# Substitutions in a minibinder against an AcrR family regulator

The target was an AcrR family transcriptional regulator from Actinopolymorpha, possibly one domain of the full protein.

Target sequence: MSRSRSELLLDAAISVVAESGLRGLTHRAVDARAEVPSGSTSYYFRTRAALLHGLLGRLLDLDERDTTRLGEAQPDATEQDRAEPPEPPTSPDLDTLTDAWTRLFQYWLGPGRERLRARYALYLEGRHHPELREMLDTASARIVAGAEQFLTAVGAPAPERDAPFLIALLDGILYDQVIRADPPADGAELRRRIEVVLRAVWRPAPPEAESAVE

The site was a largely helical surface, with a hydrophobic center bordered by loops and charged side chains. The binder was a 91-residue miniprotein.

Starting sequence: DDDDFEFTEEEKERMRRIFGEENFNKVMELLRQLRALAEEDDDDDDIEDEYRFIVRALRYLIEKPGDGSPYFVQFLLLYIIAVIAKRRRRR

Modelled complex:
Amino acid sequence: MSRSRSELLLDAAISVVAESGLRGLTHRAVDARAEVPSGSTSYYFRTRAALLHGLLGRLLDLDERDTTRLGEAQPDATEQDRAEPPEPPTSPDLDTLTDAWTRLFQYWLGPGRERLRARYALYLEGRHHPELREMLDTASARIVAGAEQFLTAVGAPAPERDAPFLIALLDGILYDQVIRADPPADGAELRRRIEVVLRAVWRPAPPEAESAVE
Amino acid sequence: DDDDFEFTEEEKERMRRIFGEENFNKVMELLRQLRALAEEDDDDDDIEDEYRFIVRALRYLIEKPGDGSPYFVQFLLLYIIAVIAKRRRRR
């Protein structure tokens, strides 16, 4: 899939922020990183605010695409899938949820690591920019709302209370691994940490009464 | 095929509006795969329970959409994929 010129510049901006933080982000730094003529980034993003808004939008878009693309582990990917143990009777299964989140985290802490660094730099430094702070707050609220809807659907006992804690705890794992650890924790340790988090807010037997419509 | 039974055309259009054409197509494809797995082993109550759970979660979303709905869909996609991966077996 080909990228537009503006997407190419925003990906370069992600790399600049990942390496040098928000203070290193300038139109000239992006031009240099993307190996494009001087002035190219200014043509597409006339102001620093426009560049920052574009950058955050690109990060959010790429994160959303990663979730979808990890699910495209091809049935005909020429390699056989690993063993599929018997599934427990109740749904959703905590073991299955833990496996799903572990796969996503492994991608983010491996190929996606640069984007994670940029995201955390934006969250830590971006509150000095009123317009970016509003975008960050809105994005966070939307993620928490999605978690709350999911916890409600699965019958968790306190979705409104626990959704922000679930997201904060998962971010804590990622932040620790991005900031301190290199390389990332191995899959077994990562899975164990994710399971602890999910167990804190999850119950294995959702009530059927939560279905409102037939 | 299998979506003709589970969701009306109106419900499918609502799903498209809520989380977009690409995510809608992926959800429907994964549901088809999950149903095929359930039909291969008609005594597997666990996979039937997972299928029914996923359909129920989607109906909840259709009826109560919100600003977080795209992320709810992403969480659900992750789960469906993990269910299918666990159940995939060669014969």
């Amino acid at each position: 899939m080909s990228r537009s010129r503006s997407e190419l510049l925003l990906d370069a901006a992600i790399s600049v922020v990942a390496e040098s933080g928000l203070r290193g982000l300038t139109h000239r730094a992006v031009d240099a990183r993307a190996e494009v003529p001087s002035g190219s980034t200014s043509y597409y993003f006339r102001t620093r605010a426009a560049l920052l808004h574009g950058l955050l939008g690109r990060l959010l878009d790429l994160d959303e695409r990663d979730t979808t693309r990890l699910g495209e582990a091809q049935p005909d990917a020429t390699e056989q899938d690993r063993a599929e143990p018997p599934e427990p009777p109740t749904s959703p299964d905590l073991d299955t949820l833990t496996d799903a989140w572990t796969r996503l985290f492994q991608y983010w802490l491996g190929p996606g690591r640069e984007r994670l660094r940029a995201r955390y730099a934006l969250y830590l430094e971006g509150r000095h920019h009123p317009e970016l702070r509003e975008m960050l707050d809105t994005a966070s609220a939307r993620i928490v709302a999605g978690a709350e809807q999911f916890l409600t659907a699965v019958g968790a006992p306190a979705p409104e209370r626990d959704a922000p804690f679930l997201i904060a705890l998962l971010d804590g794992i990622l932040y620790d691994q991005v900031i301190r650890a290199d390389p990332p924790a191995d899959g077994a340790e990562l899975r164990r940490r994710i399971e602890v988090v999910l167990r804190a807010v999850w119950r294995p037997a959702p009530p059927e009464a939560e279905s409102a419509v037939e | 095929d299998d979506d003709d039974f589970e969701f009306t055309e109106e419900e499918k259009e609502r799903m498209r509006r809520i989380f977009g054409e690409e995510n809608f197509n992926k959800v429907m494809e994964l549901l088809r795969q999950l149903r095929a797995l359930a039909e291969e082993d008609d005594d597997d109550d666990d996979i039937e329970d997972e299928y029914r759970f996923i359909v129920r979660a989607l109906r909840y979303l259709i009826e109560k959409p919100g600003d977080g709905s795209p992320y709810f869909v992403q969480f659900l996609l992750l789960y469906i994929i993990a269910v299918i991966a666990k159940r995939r077996r060669r014969r």

Nothing was measured at the bench: all structures and outcomes here were a model's predictions.

At the start, binder helix 4 laid F72, F75, L78 and Y79 across a target patch that included L97, W101, L104 and F150. Binder F53 rested against target P92 and V154, while binder K86 paired with target D93 and D95. Each trial modified the best design so far, called the baseline.

## Trial 1: F53D and F72T

F53D with F72T left the predicted chance of binding about the same, and neither was kept. On binder helix 3, aspartate gave up the ring's contacts with target P92 and V154. On helix 4, threonine lost target A153 but hydrogen-bonded to Q149 and the G146 backbone, perhaps offsetting the lost packing.

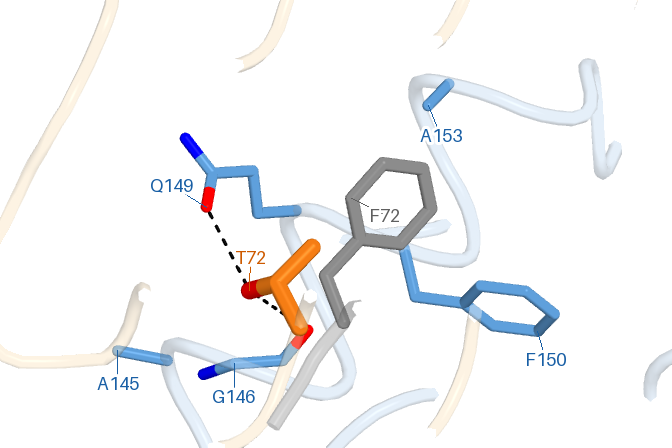
F72T near target G146, Q149 and F150, with the old side chain gray, the new one orange and target residues blue. These views use one predicted model apiece and draw its polar contacts as dashes; a bond that most other predictions lack is treated as absent in the text.

## Trial 2: P70I and R87F

P70I and R87F made the design more likely to bind, by the model, and both entered the baseline. Isoleucine grazed target R142 as well as E64, while position 87 had no lasting target contact before or after. These contacts did not explain the gain.

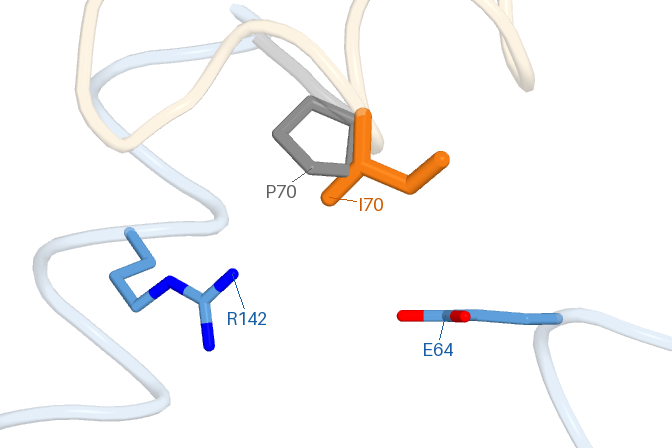
P70I beside target E64 and R142.

## Trial 3: D49Y and G68Y

With D49Y and G68Y, the model rated binding less likely, so the pair was dropped. Binder Y49 lay against target S91 and P92, where aspartate had only brushed P89. Binder Y68 lost glycine's light contacts around target G146, and the binder shifted, losing its K64 backbone hydrogen bond to target Q149. A ring may not have fitted where glycine sat.

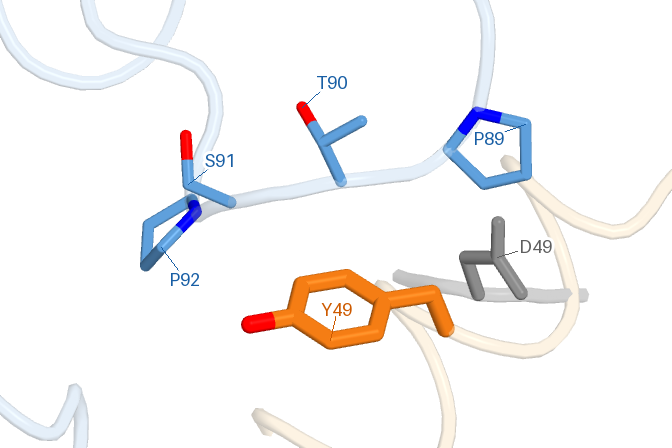
D49Y beside target P89, S91 and P92.

## Trial 4: Y71F and F75L

Y71F plus F75L lowered the modelled likelihood of binding, and the baseline stood. Binder F71 kept target I143 but traded R142 for G146. Binder L75 still reached target W101 and F150 but no longer G146 or A147. Leucine may have underfilled this space, though its effect was not isolated.

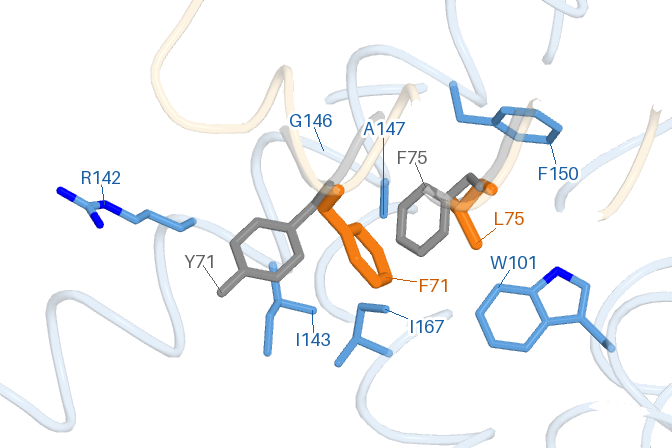
Y71F and F75L among target W101, I143, G146 and F150.

## Trial 5: A85R

A85R alone made binding more likely in the model and was carried forward. Alanine, late in binder helix 4, had touched target P75. Arginine kept that contact, lay along target R103 and formed a salt bridge with target E79. The added reach and charge pairing plausibly outweighed repulsion from R103.

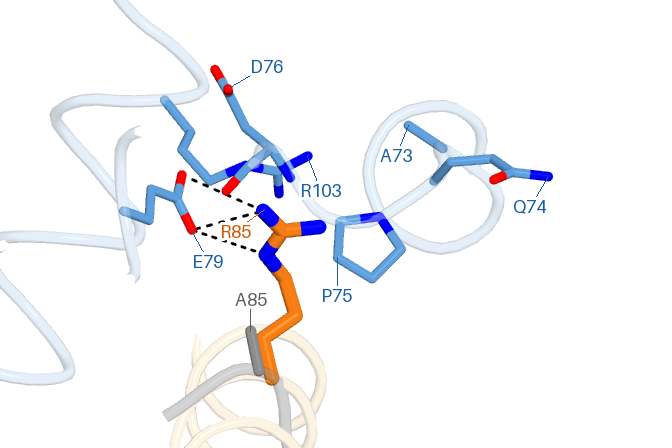
A85R near target P75, E79 and R103.

## Trial 6: L77V

After L77V, the design was far less likely to bind, by the model, and leucine stayed. Leucine had made no stable target contact, and valine only skimmed target T67, but neighboring binder L78 lost target W101. Valine, being beta-branched and less suited to helices, may have disturbed helix 4 or its packing within the binder.

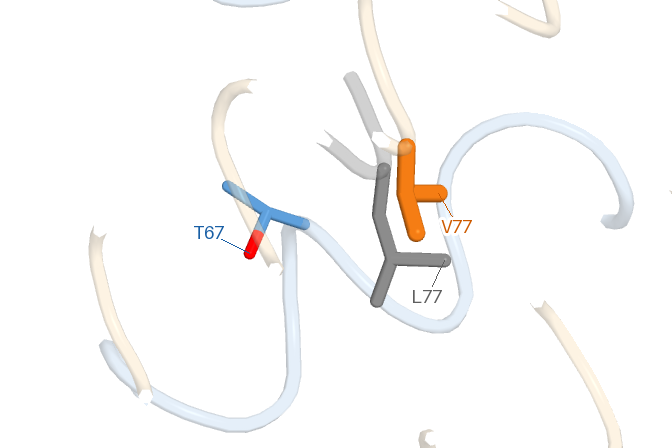
L77V beside target T67.

## Trial 7: L78F and K86Q

L78F with K86Q sharply reduced the predicted chance of binding, and both were discarded. The larger ring left target A100 and W101 for L70 and R103, keeping L104. Glutamine replaced a salt bridge to target D93 with a hydrogen bond to T96. Poorer fit, lost charge or both could have been responsible.

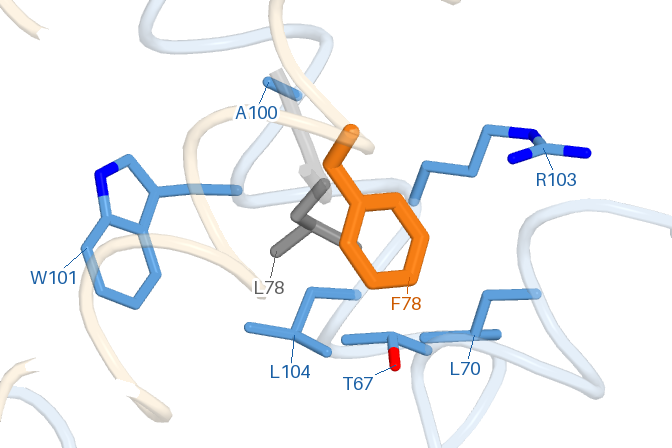
L78F among target L70, A100, W101, R103 and L104.

## Trial 8: N23V and Y71F

The N23V and Y71F variant was judged far less likely to bind by the model and was set aside. Valine, on binder helix 2, could not keep asparagine's hydrogen bond to target E64. Binder F71 retained target R142 and I143, but binder F75 lost target G146 and binder L78 lost target W101, suggesting a disturbance that reached the core.

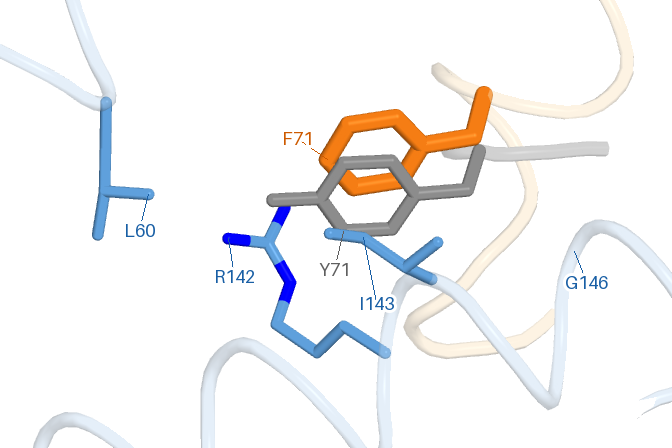
Y71F near target R142 and I143.

## Trial 9: P65N

P65N made predicted binding far less likely, so proline remained. Either residue in this binder loop only brushed target Q149, which did not explain the drop. Elsewhere, binder Y79 lost target P92 and binder R89 lost its salt bridge to target E79. Proline's rigidity may have helped position helix 4.

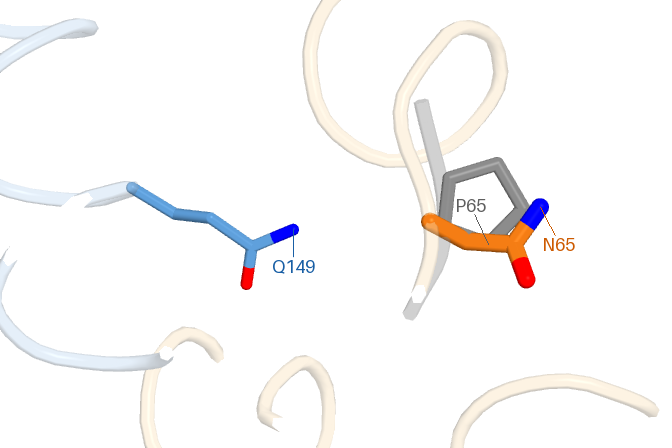
P65N beside target Q149.

## Trial 10: Y60L and Y71S

Together, Y60L and Y71S raised the modelled likelihood of binding and gave the new baseline. On binder helix 3, leucine exchanged tyrosine's packing against target Q149 and T152 for a faint contact with A153. Serine replaced ring contacts at target R142 and I143 with a hydrogen bond to the R142 backbone. A small polar group may have suited this edge, but neither substitution could be credited alone.

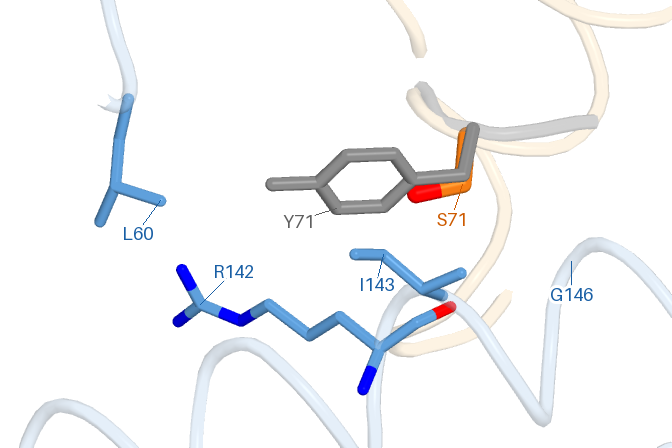
Y71S near target R142, I143 and G146.

## Trial 11: K64N and F75M

With K64N and F75M, binding was about as likely as before in the model, and the baseline was unchanged. Binder position 64 bonded to target Q149 through its backbone, which asparagine preserved. Methionine, flexible and nonpolar, reproduced phenylalanine's contacts with target W101, G146, A147 and F150.

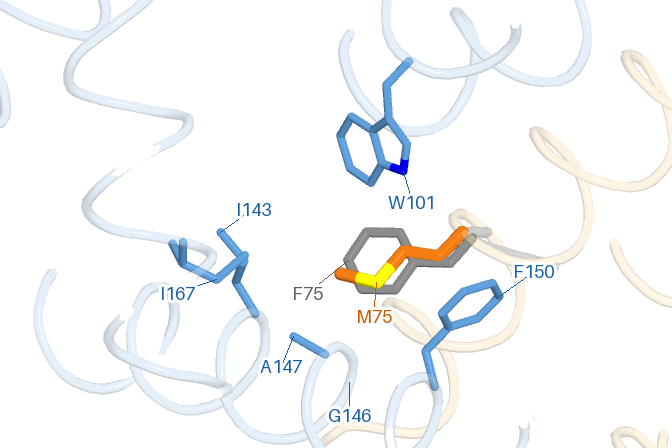
F75M among target W101, G146, A147 and F150.

## Trial 12: F75Y and I81L

F75Y and I81L gave a design predicted to be less likely to bind, and it was not kept. Tyrosine preserved the ring's contacts and added a hydrogen bond to the target I143 backbone. Leucine, like isoleucine, rested on target G71. The contacts showed no clear cause, though burying a hydroxyl can cost more than its bond repays.

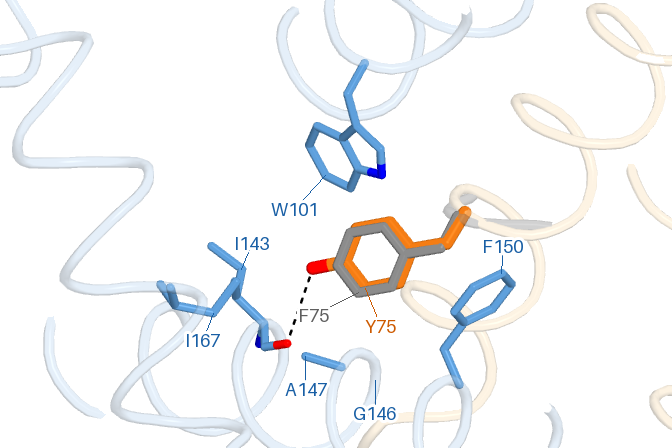
F75Y near target W101, I143 and F150.

## Trial 13: L78Q and R90K

For L78Q with R90K, the computed chance of binding fell, and neither was retained. Glutamine hydrogen-bonded to target R103 and reached L70 but lost W101, while binder position 90 stayed without a lasting target contact. A polar amide was probably a poor match for the hydrophobic patch.

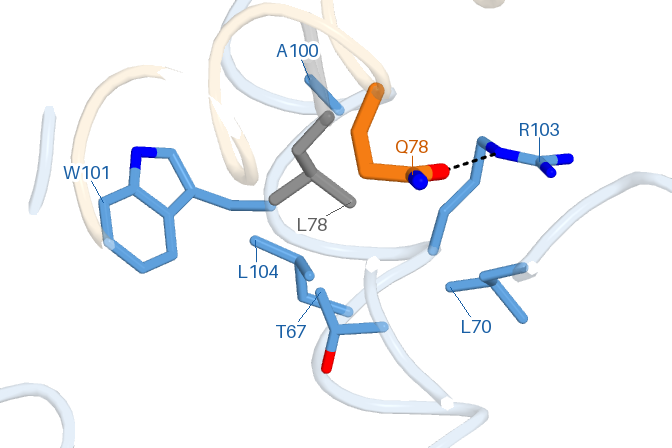
L78Q among target L70, W101, R103 and L104.

## Trial 14: E50S

E50S left the design less likely to bind, by the model, so glutamate stayed. On binder helix 3, it had lightly touched target S91, P92 and D93, whereas the shorter serine reached only S91. Such faint contacts offered little explanation.

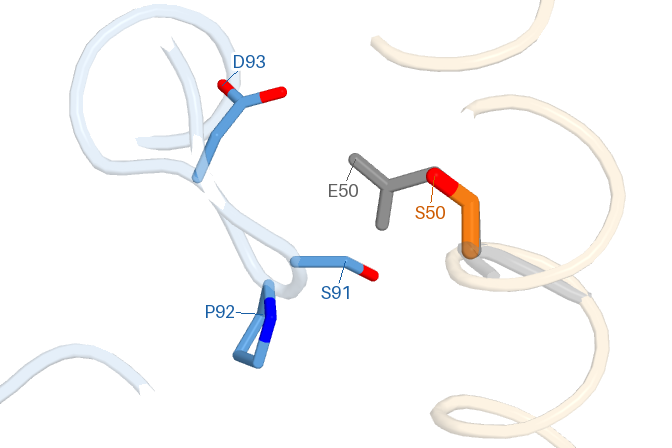
E50S beside target S91, P92 and D93.

## Trial 15: K26E and A38L

K26E and A38L made no appreciable difference to the predicted likelihood of binding and were not adopted. On binder helix 2, position 26 grazed target T68 with either charge, and position 38 never settled against the target.

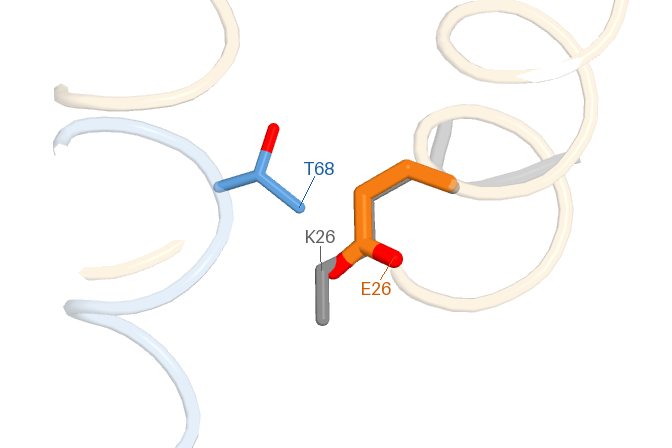
K26E beside target T68.

## Trial 16: G68V and S69L

With G68V and S69L, the model found binding far less likely, and the baseline held. Of glycine's light contacts, valine kept only target Q149. Leucine pressed against target R142 and I143, where serine had skimmed Q149. The binder shifted, and its F72 lost target Q149 and A153. As in trial 3, added bulk at the start of helix 4 may have displaced it.

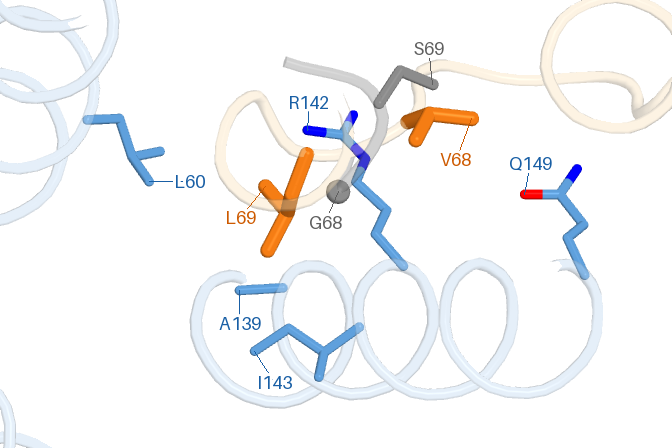
G68V and S69L near target R142, I143 and Q149, with the old binder superimposed on the new pose.

## The final design

The best design carried P70I, R87F, A85R, Y60L and Y71S. By the model, it was far more likely to bind than the start, and its interface was predicted with confidence.

Final sequence: DDDDFEFTEEEKERMRRIFGEENFNKVMELLRQLRALAEEDDDDDDIEDEYRFIVRALRLLIEKPGDGSISFVQFLLLYIIAVIRKFRRRR

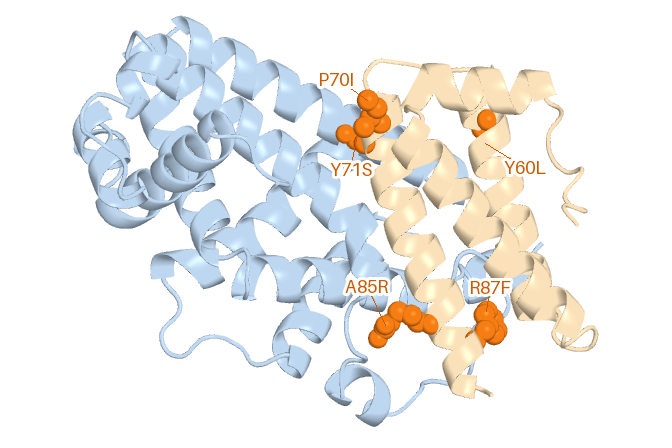
The final complex, with the target pale blue, the binder pale orange and side chains that differ from the start as orange spheres.

## What this target wants from a binder

The predictions favored a hydrophobic face on binder helix 4, formed by F72, F75, L78 and Y79 and flanked by F53. Position 75 appeared to suit a nonpolar side chain spanning target W101, G146, A147 and F150, as phenylalanine and methionine did. At binder position 78, only leucine among the residues tried reached target W101. Both preferences were inferred from paired substitutions.

Around that core, the predictions favored polar contacts. Arginine at binder position 85 was the only isolated gain; in the final complex it bonded to the target A73 backbone, while binder R89 paired with target E79 and binder K86 with target D93. Binder position 71 did not need a ring, since serine served alongside L60.

The predictions argued against added bulk around binder G68 and against P65N, L77V and E50S. Those single substitutions showed that a residue with little target contact could still matter to predicted binding.